A binder for this site on the CoA-binding protein from Phaeovulum veldkampii had to reconcile different kinds of chemistry. Arginines offered charge and hydrogen bonds, while nearby proline, leucine, isoleucine and aromatic side chains offered nonpolar surface. The structures described here were computed, as were the outcomes drawn from their interfaces; nothing was measured.

Target sequence: MEPNDNILRGALDGAHVVAIVGLSPNPARPSYQVAQFWQGWGARIVPVNPGHAGELILGEQVWPDLAAIPAQTAVDTLDIFRRSEAVPDIVDQALVHLPQLAVIWMQLGIRHPQAAGRARARGLLVIEDRCPKIEAARLWFPGQPPTNYEV

Starting minibinder, 92 residues: QKPVLSEETVEELEEKFGEEVVETLEEALQNAEPDEEVEIEVNGVTIEFTIYSEGYVSIQVYKDDSDDFDDDSYVELQLFLNGEPATGTVSR

Predicted structure:
């Protein structure tokens, strides 16, 4: 079921601590650009990438997996930049390690109905095949073409 | 309107995945319907993309055994149809 615009606004408004699985240090990648979006949105990002664990991306320490995130971090939102086949394990780890998690975003081209169903059964909002950066632009600047927006 | 890849994107994809992969991707981008999910495998490389009727495209190109945290074997792109990154900021 596709979330309506009020649900999407609520998900964006409630995002305060965002774990980003698959965050690349390359500024040309959507994961980096969406991480910048989250920071500009007033959220703290929590990068997760086993290939870059211990590095800094956008001023934040990179964790190797969701289990490694310090317990008091209170992640409320998960943004997944991994191919669909990797999603089930990520969701299962999120349900174990992120007790404050309320919202999962699976980025453009990424969807997994079974994993989404498991997360929804636990009361989470799951948004598949959508980008929070693009949705925020659409919701707050309706009727404009997809492009860069300056406020 | 059909997606166009920038010269920089083509060069990176050719370097990482080879010319045949890029030629396949470019041809498929010209032939796909809006909102159609496309998956193609060539030379052990998977190409996945969707052209969104809203005016952007999501592309994933990766080696079949890749760790998709590795930029040398997995490239993800979100682009406007003119080939520019679908970047931009909206802030609170």
């Amino acid at each position: 079921m596709e979330p309506n615009d009020n649900i999407l606004r609520g998900a964006l408004d409630g995002a305060h601590v965002v774990a980003i699985v698959g965050l690349s240090p390359n500024p040309a990648r959507p994961s980096y650009q969406v991480a910048q979006f989250w920071q500009g949105w007033g959220a703290r990002i929590v990068p997760v990438n086993p290939g870059h664990a211990g590095e800094l991306i956008l001023g934040e320490q990179v964790w190797p997996d969701l289990a490694a995130i310090p317990a008091q971090t209170a992640v409320d939102t998960l943004d997944i930049f991994r191919r669909s086949e990797a999603v089930p394990d990520i969701v299962d780890q999120a349900l174990v390690h992120l007790p404050q998690l309320a919202v999962i975003w699976m980025q453009l081209g990424i969807r997994h109905p079974q994993a989404a169903g498991r997360a929804r059964a636990r009361g989470l909002l799951v948004i598949e095949d959508r980008c929070p950066k693009i949705e925020a632009a659409r919701l707050w600047f309706p009727g404009q073409p997809p492009t860069n927006y300056e406020v | 309107q059909k997606p166009v890849l920038s010269e920089e994107t083509v060069e990176e994809l050719e370097e990482k995945f080879g010319e045949e992969v890029v030629e396949t991707l470019e041809e498929a981008l010209q032939n796909a319907e809006p909102d159609e999910e496309v998956e193609i495998e060539v030379n052990g490389v998977t190409i996945e993309f969707t052209i969104y009727s809203e005016g952007y495209v999501s592309i994933q190109v990766y080696k079949d055994d890749s760790d998709d945290f590795d930029d040398d074997s997995y490239v993800e792109l979100q682009l406007f149809l003119n080939g520019e990154p679908a970047t931009g900021t909206v802030s609170r």

In the starting model, the binder's sheet lay against target Pro30 and Leu108, and a loop ran past target Arg82 and Arg83. Each variant was built on the current lead, initially this design, and compared with it.

## Position 62

In p.Tyr62Lys, lysine replaced a binder strand tyrosine that rested against target Arg83. The variant came out far behind in the prediction. No reliable binding arrangement emerged, so its contacts could not be read. Exchanging an aromatic ring for a positive charge beside an arginine plausibly turned packing into repulsion.

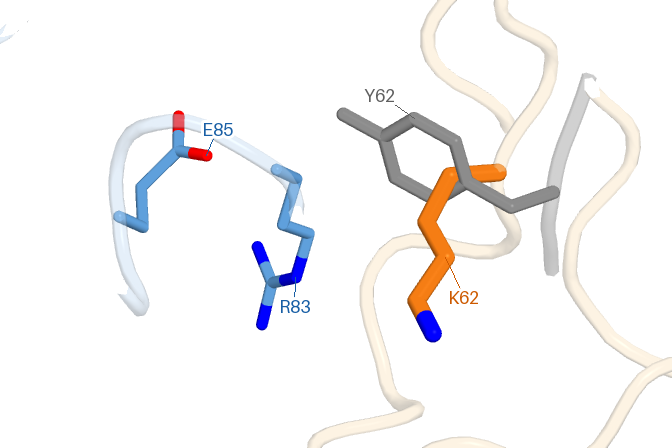
The p.Tyr62Lys site with target Arg83 and Glu85, showing the old side chain in gray, the new in orange and target residues in blue. Each close-up shows one of several predicted models, with close polar atoms joined by dashes; the description keeps to bonds found in a majority of the models.

## Position 69

The mutation p.Phe69Ser removed a binder loop ring that lay against target Pro50 and Arg82. It was predicted to be severely damaging. Serine kept only the Pro50 contact, the binder shifted, and binder Asp71 lost its salt bridge to target Arg29. The large ring may have helped seat this loop.

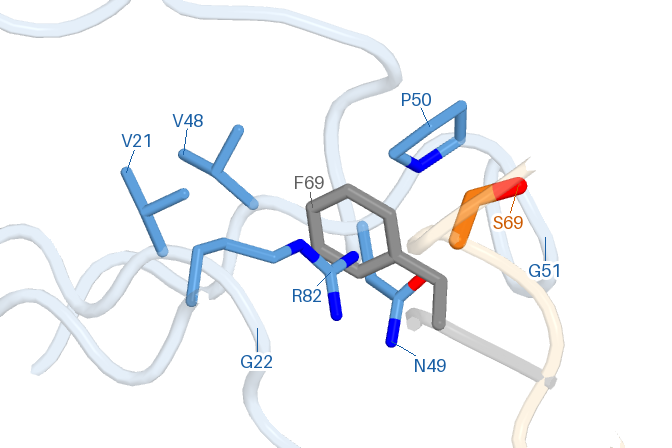
The p.Phe69Ser site with target Pro50, Gly51 and Arg82.

## Position 76

Binder Glu76, on a strand, touched target Pro30, and p.Glu76Gln removed its charge while preserving its size. This was computed to be favorable. Glutamine still met Pro30, while binder Gln60 moved its hydrogen bond from the backbone of target Leu108 to that of Gly109. A neutral amide probably cost less to bury beside proline than a carboxylate. This variant became the current lead, and Gln76 was carried forward.

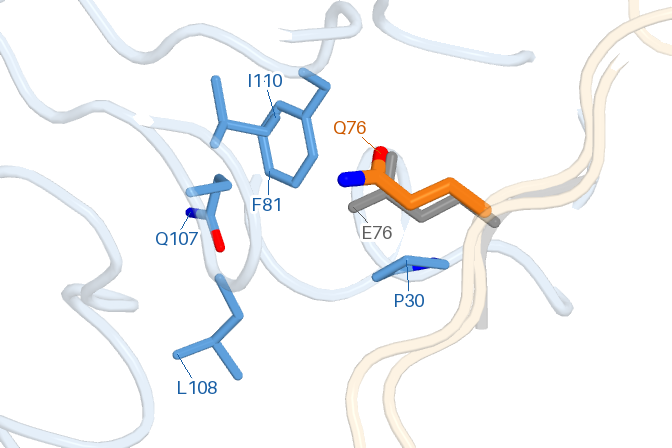
The p.Glu76Gln site with target Pro30, Gln107 and Leu108.

## Positions 63 and 92

The pair p.Lys63Tyr + p.Arg92Leu changed a binder lysine that grazed target Arg83 and the terminal arginine, which paired with target Asp13 and leaned on Trp41. The prediction placed it well behind the current lead. Tyr63 hydrogen-bonded to target Arg83 through its backbone, Leu92 found no stable partner, and the binder moved. Losing the terminal contacts may have mattered, but neither mutation was tested alone.

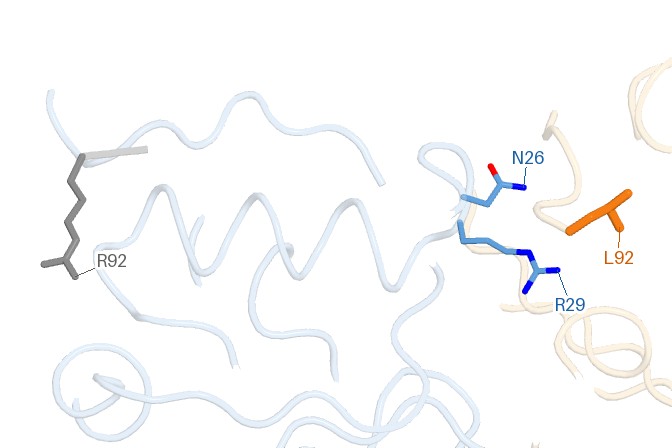
The p.Arg92Leu site with target Asn26 and Arg29, with the old binder superimposed on the new pose.

## Positions 55 and 68

In p.Gly55Glu + p.Asp68Gly, the binder's original glycine had no lasting target contact, whereas its aspartate formed salt bridges and hydrogen bonds with target Arg82 and Arg83. The combination was computed to be strongly unfavorable. Glu55 stayed out of contact, and Gly68 only brushed Arg82. Glycine may have loosened the loop, or glutamate may have strained the strand at position 55.

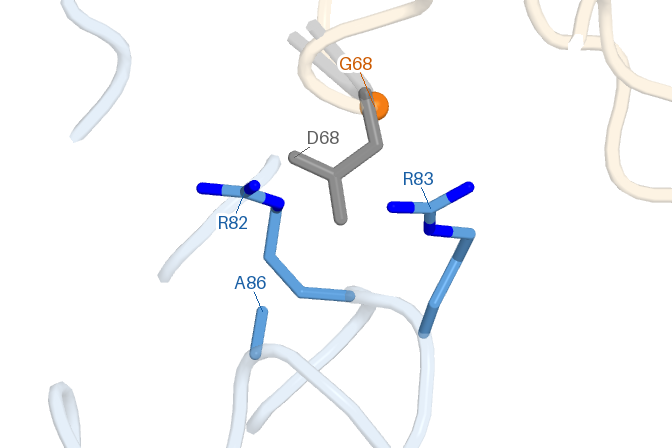
The p.Asp68Gly site with target Arg82, Arg83 and Ala86.

## Position 69 revisited

With p.Phe69Asp, an acid replaced the binder ring, which in the current lead lay on target Pro50 and Gly51. The variant came out behind in the prediction. Aspartate retained those contacts and hydrogen-bonded to the Gly51 backbone, but binder Asp68 lost its bridge to target Arg82. The new bond may explain why this setback was milder than with serine, although neither small polar residue matched phenylalanine.

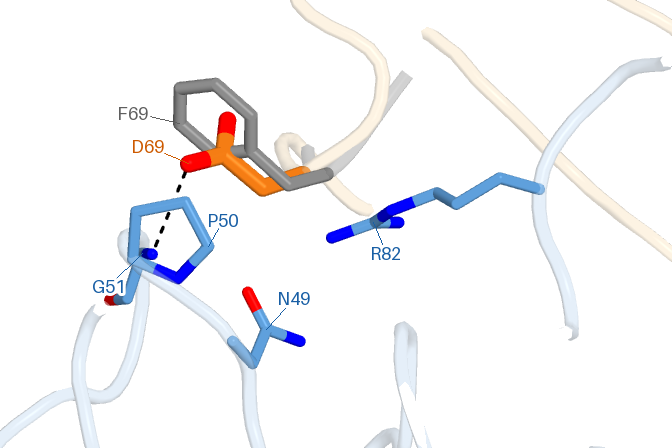
The p.Phe69Asp site with target Asn49, Pro50, Gly51 and Arg82.

## Position 71

Binder Asp71 hydrogen-bonded to target Ser24 from a loop, and p.Asp71Leu substituted a nonpolar side chain of similar shape. It was predicted to be highly damaging. The model could not place the binder with confidence. Leucine was probably ill suited to these polar surroundings.

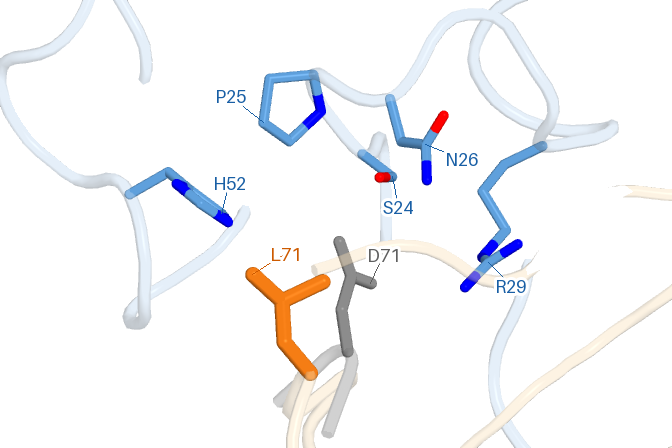
The p.Asp71Leu site with target Ser24, Arg29 and His52, with the variant superimposed on the earlier design's pose.

## Positions 68 and 81

The variant p.Asp68Tyr + p.Leu81His altered the binder aspartate that engaged target Arg82 and Arg83, plus a loop leucine with no consistent target contact. It was computed to be unfavorable. Tyr68 lay against target Arg83, Glu85 and Ala86 without salt bridges, and His81 remained unengaged. The bulky ring may have fitted the loop poorly, but the histidine could also have been responsible.

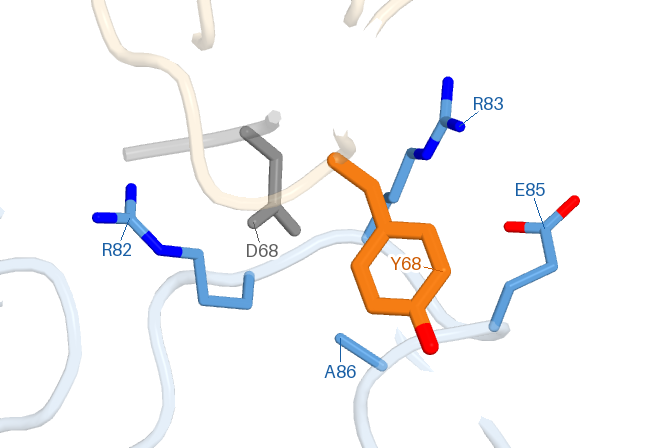
The p.Asp68Tyr site with target Arg82, Arg83, Glu85 and Ala86.

## Positions 75 and 92

In p.Val75Phe + p.Arg92Leu, the mutations replaced a binder strand valine touching target Arg29 and the arginine that met target Asp13 and Trp41. This pair fell far behind in the prediction. Phe75 still touched Arg29, Leu92 was again disengaged, and the binder shifted. Both Leu92 variants lost the same contacts, including binder Val90 against target Ala137, which cast suspicion on the shared mutation without isolating it.

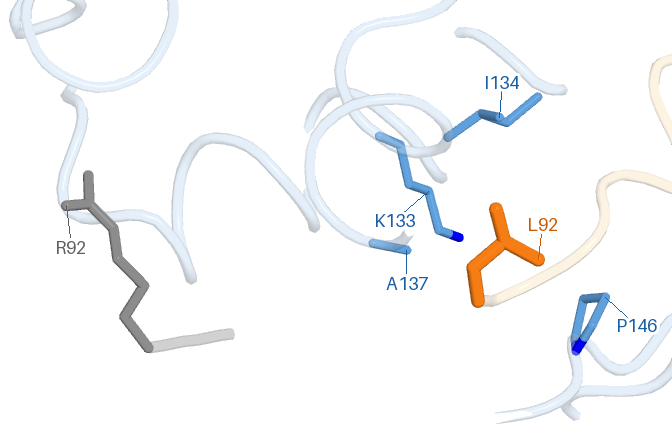
The p.Arg92Leu site with target Lys133, Ile134, Ala137 and Pro146, with the old binder superimposed on the new pose.

## Positions 55 and 81

Neither binder residue changed in p.Gly55Arg + p.Leu81Phe had been in regular contact with the target. The pair was predicted to be damaging. The replacements made no lasting contacts either, and binder Ser91 left target Gly40. The contacts offered little explanation; an effect on the binder's own fold was possible.

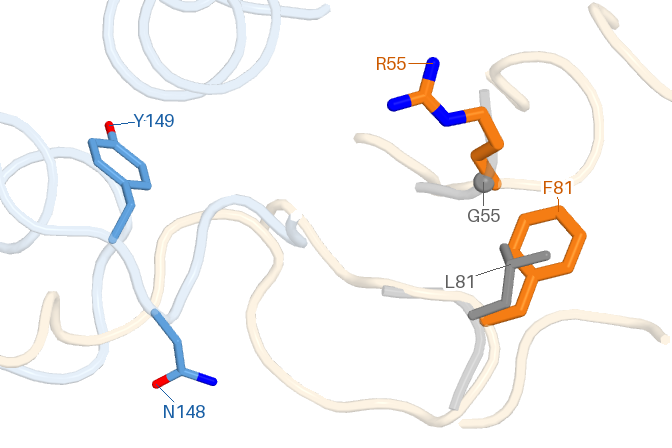
The p.Gly55Arg + p.Leu81Phe sites with target Asn148 and Tyr149.

## Position 68 revisited

On its own, p.Asp68Pro replaced the binder's acidic partner for target Arg82 and Arg83 with a rigid ring. It was predicted to be tolerated, roughly matching the current lead, and was not carried forward. Proline touched only Arg83, but binder Phe69 moved from target Pro50 to Ala86 and Ile90, and binder Asp71 traded target Ser24 for Asn49. The salt bridges therefore appeared dispensable, perhaps because proline held the loop in another workable shape.

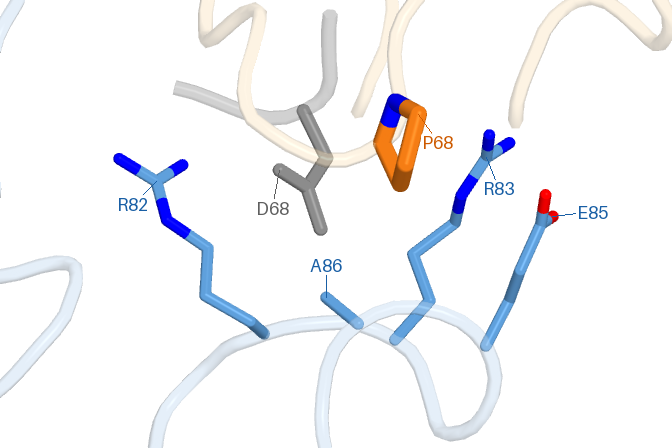
The p.Asp68Pro site with target Arg82, Arg83, Glu85 and Ala86.

## Position 71 revisited

The mutation p.Asp71Gln put a longer, neutral side chain where the binder's aspartate bonded to target Ser24. The computed effect was unfavorable, though less so than with leucine. Glutamine hydrogen-bonded to target His52 instead. Polarity seemed to help here, with the short acid preferred, possibly because target Arg29 lay nearby.

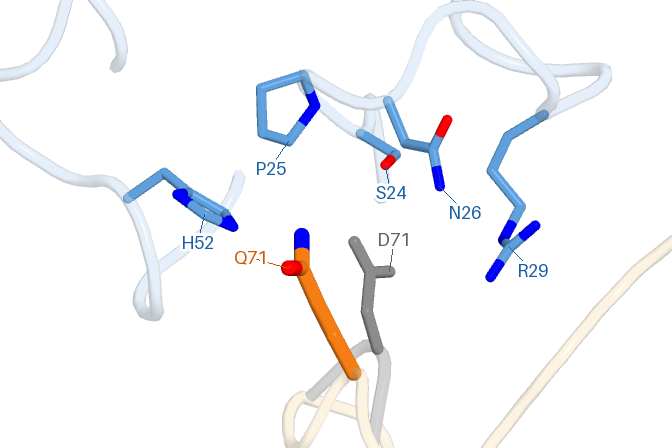
The p.Asp71Gln site with target Ser24, Arg29 and His52.

## Positions 52 and 54

Before p.Tyr52Phe + p.Glu54Met, binder Tyr52 lay against target Leu108 and Asp129 and hydrogen-bonded to Asp129 and the Gly109 backbone; binder Glu54 just reached target Pro146. The prediction put the variant far behind. Phe52 kept only the Leu108 contact, and Met54 skimmed target Arg138 and Pro146. The missing hydroxyl was the likelier cause, although methionine's share was unknown.

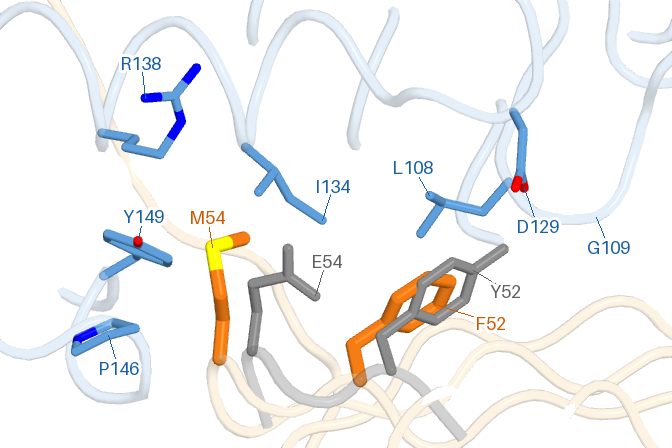
The p.Tyr52Phe + p.Glu54Met sites with target Leu108, Gly109, Asp129, Arg138 and Pro146.

## Position 12

Glu12, in the binder's helix, formed a salt bridge with target Arg29, and p.Glu12Arg reversed its charge. This was computed to be very unfavorable. The new arginine held no target contact, and binder Gln60 lost its bond to target Gly109. An attraction had probably become a repulsion.

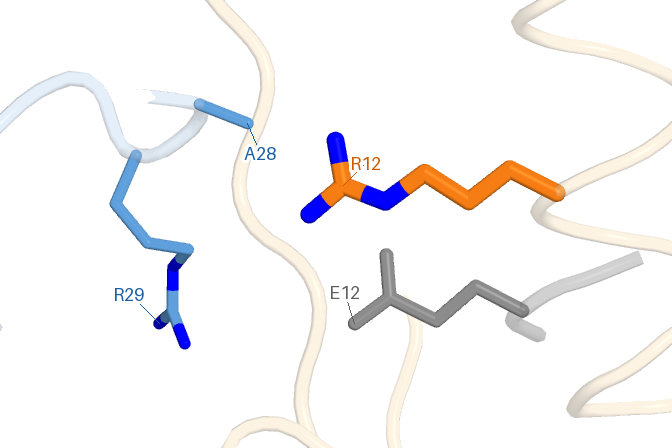
The p.Glu12Arg site with target Ala28 and Arg29.

## Positions 78 and 88

The variant p.Gln78Tyr + p.Gly88Ile enlarged two binder strand residues. Gln78 had touched target Pro30 and Leu108 and hydrogen-bonded to Gln107, while Gly88 had bonded through its backbone to target Lys133. The pair was predicted to be advantageous and became the current lead.

Tyr78 kept the glutamine's contacts, reached target Cys131 and added a hydrogen bond to the Leu108 backbone. Ile88 nestled against target Trp41, Ala136, Ala137 and Phe141. The binder shifted, bringing its Phe80 and Pro85 onto target Ile134 and pairing its Thr87 backbone with target Thr147. Fuller nonpolar burial probably outweighed the loss of binder bonds to target Arg82 and Ser24, but neither mutation could be credited separately.

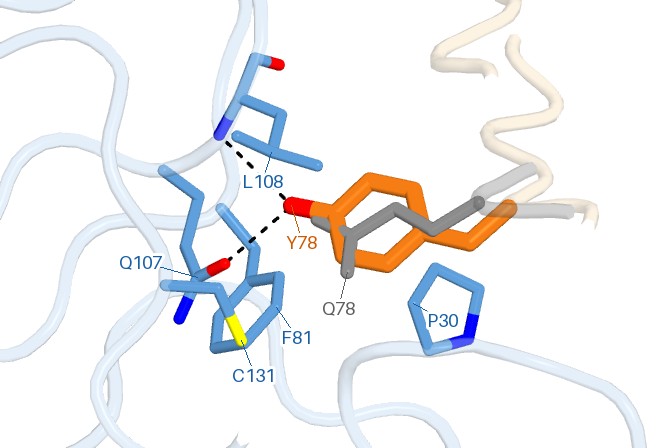
The p.Gln78Tyr site with target Pro30, Gln107, Leu108 and Cys131.

## What the predictions favored

The best design overall carried p.Glu76Gln + p.Gln78Tyr + p.Gly88Ile. It came out far ahead of the starting design in the prediction, with a confidently modelled interface.

Final sequence: QKPVLSEETVEELEEKFGEEVVETLEEALQNAEPDEEVEIEVNGVTIEFTIYSEGYVSIQVYKDDSDDFDDDSYVQLYLFLNGEPATITVSR

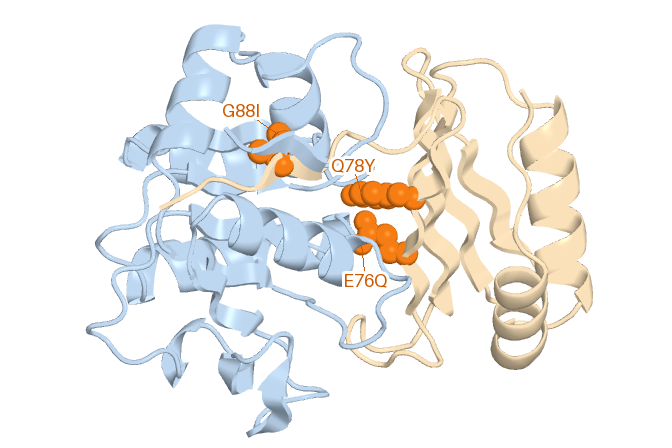
The final complex, with the target in pale blue, the binder in pale orange and side chains that differ from the start as orange spheres.

Around target Pro30 and Leu108, the predictions favored side chains that combined packing with hydrogen bonding: neutral glutamine at binder position 76 and, on evidence from paired mutations, tyrosines at 52 and 78. Isoleucine at binder position 88, introduced alongside Tyr78, covered the nonpolar patch around target Trp41 and Phe141. Beside it, binder Thr87 and Thr89 paired backbones with the target's tail.

Near the target's arginines, the predictions favored acids at binder positions 12 and 71 and aromatic rings at 62 and 69, while position 68 accepted aspartate or proline. The choices to avoid were positive charge facing target Arg29 or Arg83, small polar residues at binder position 69, and leucine at 71. Mutations at binder positions 55, 81 and 92 also warranted caution, although they were only tested in pairs.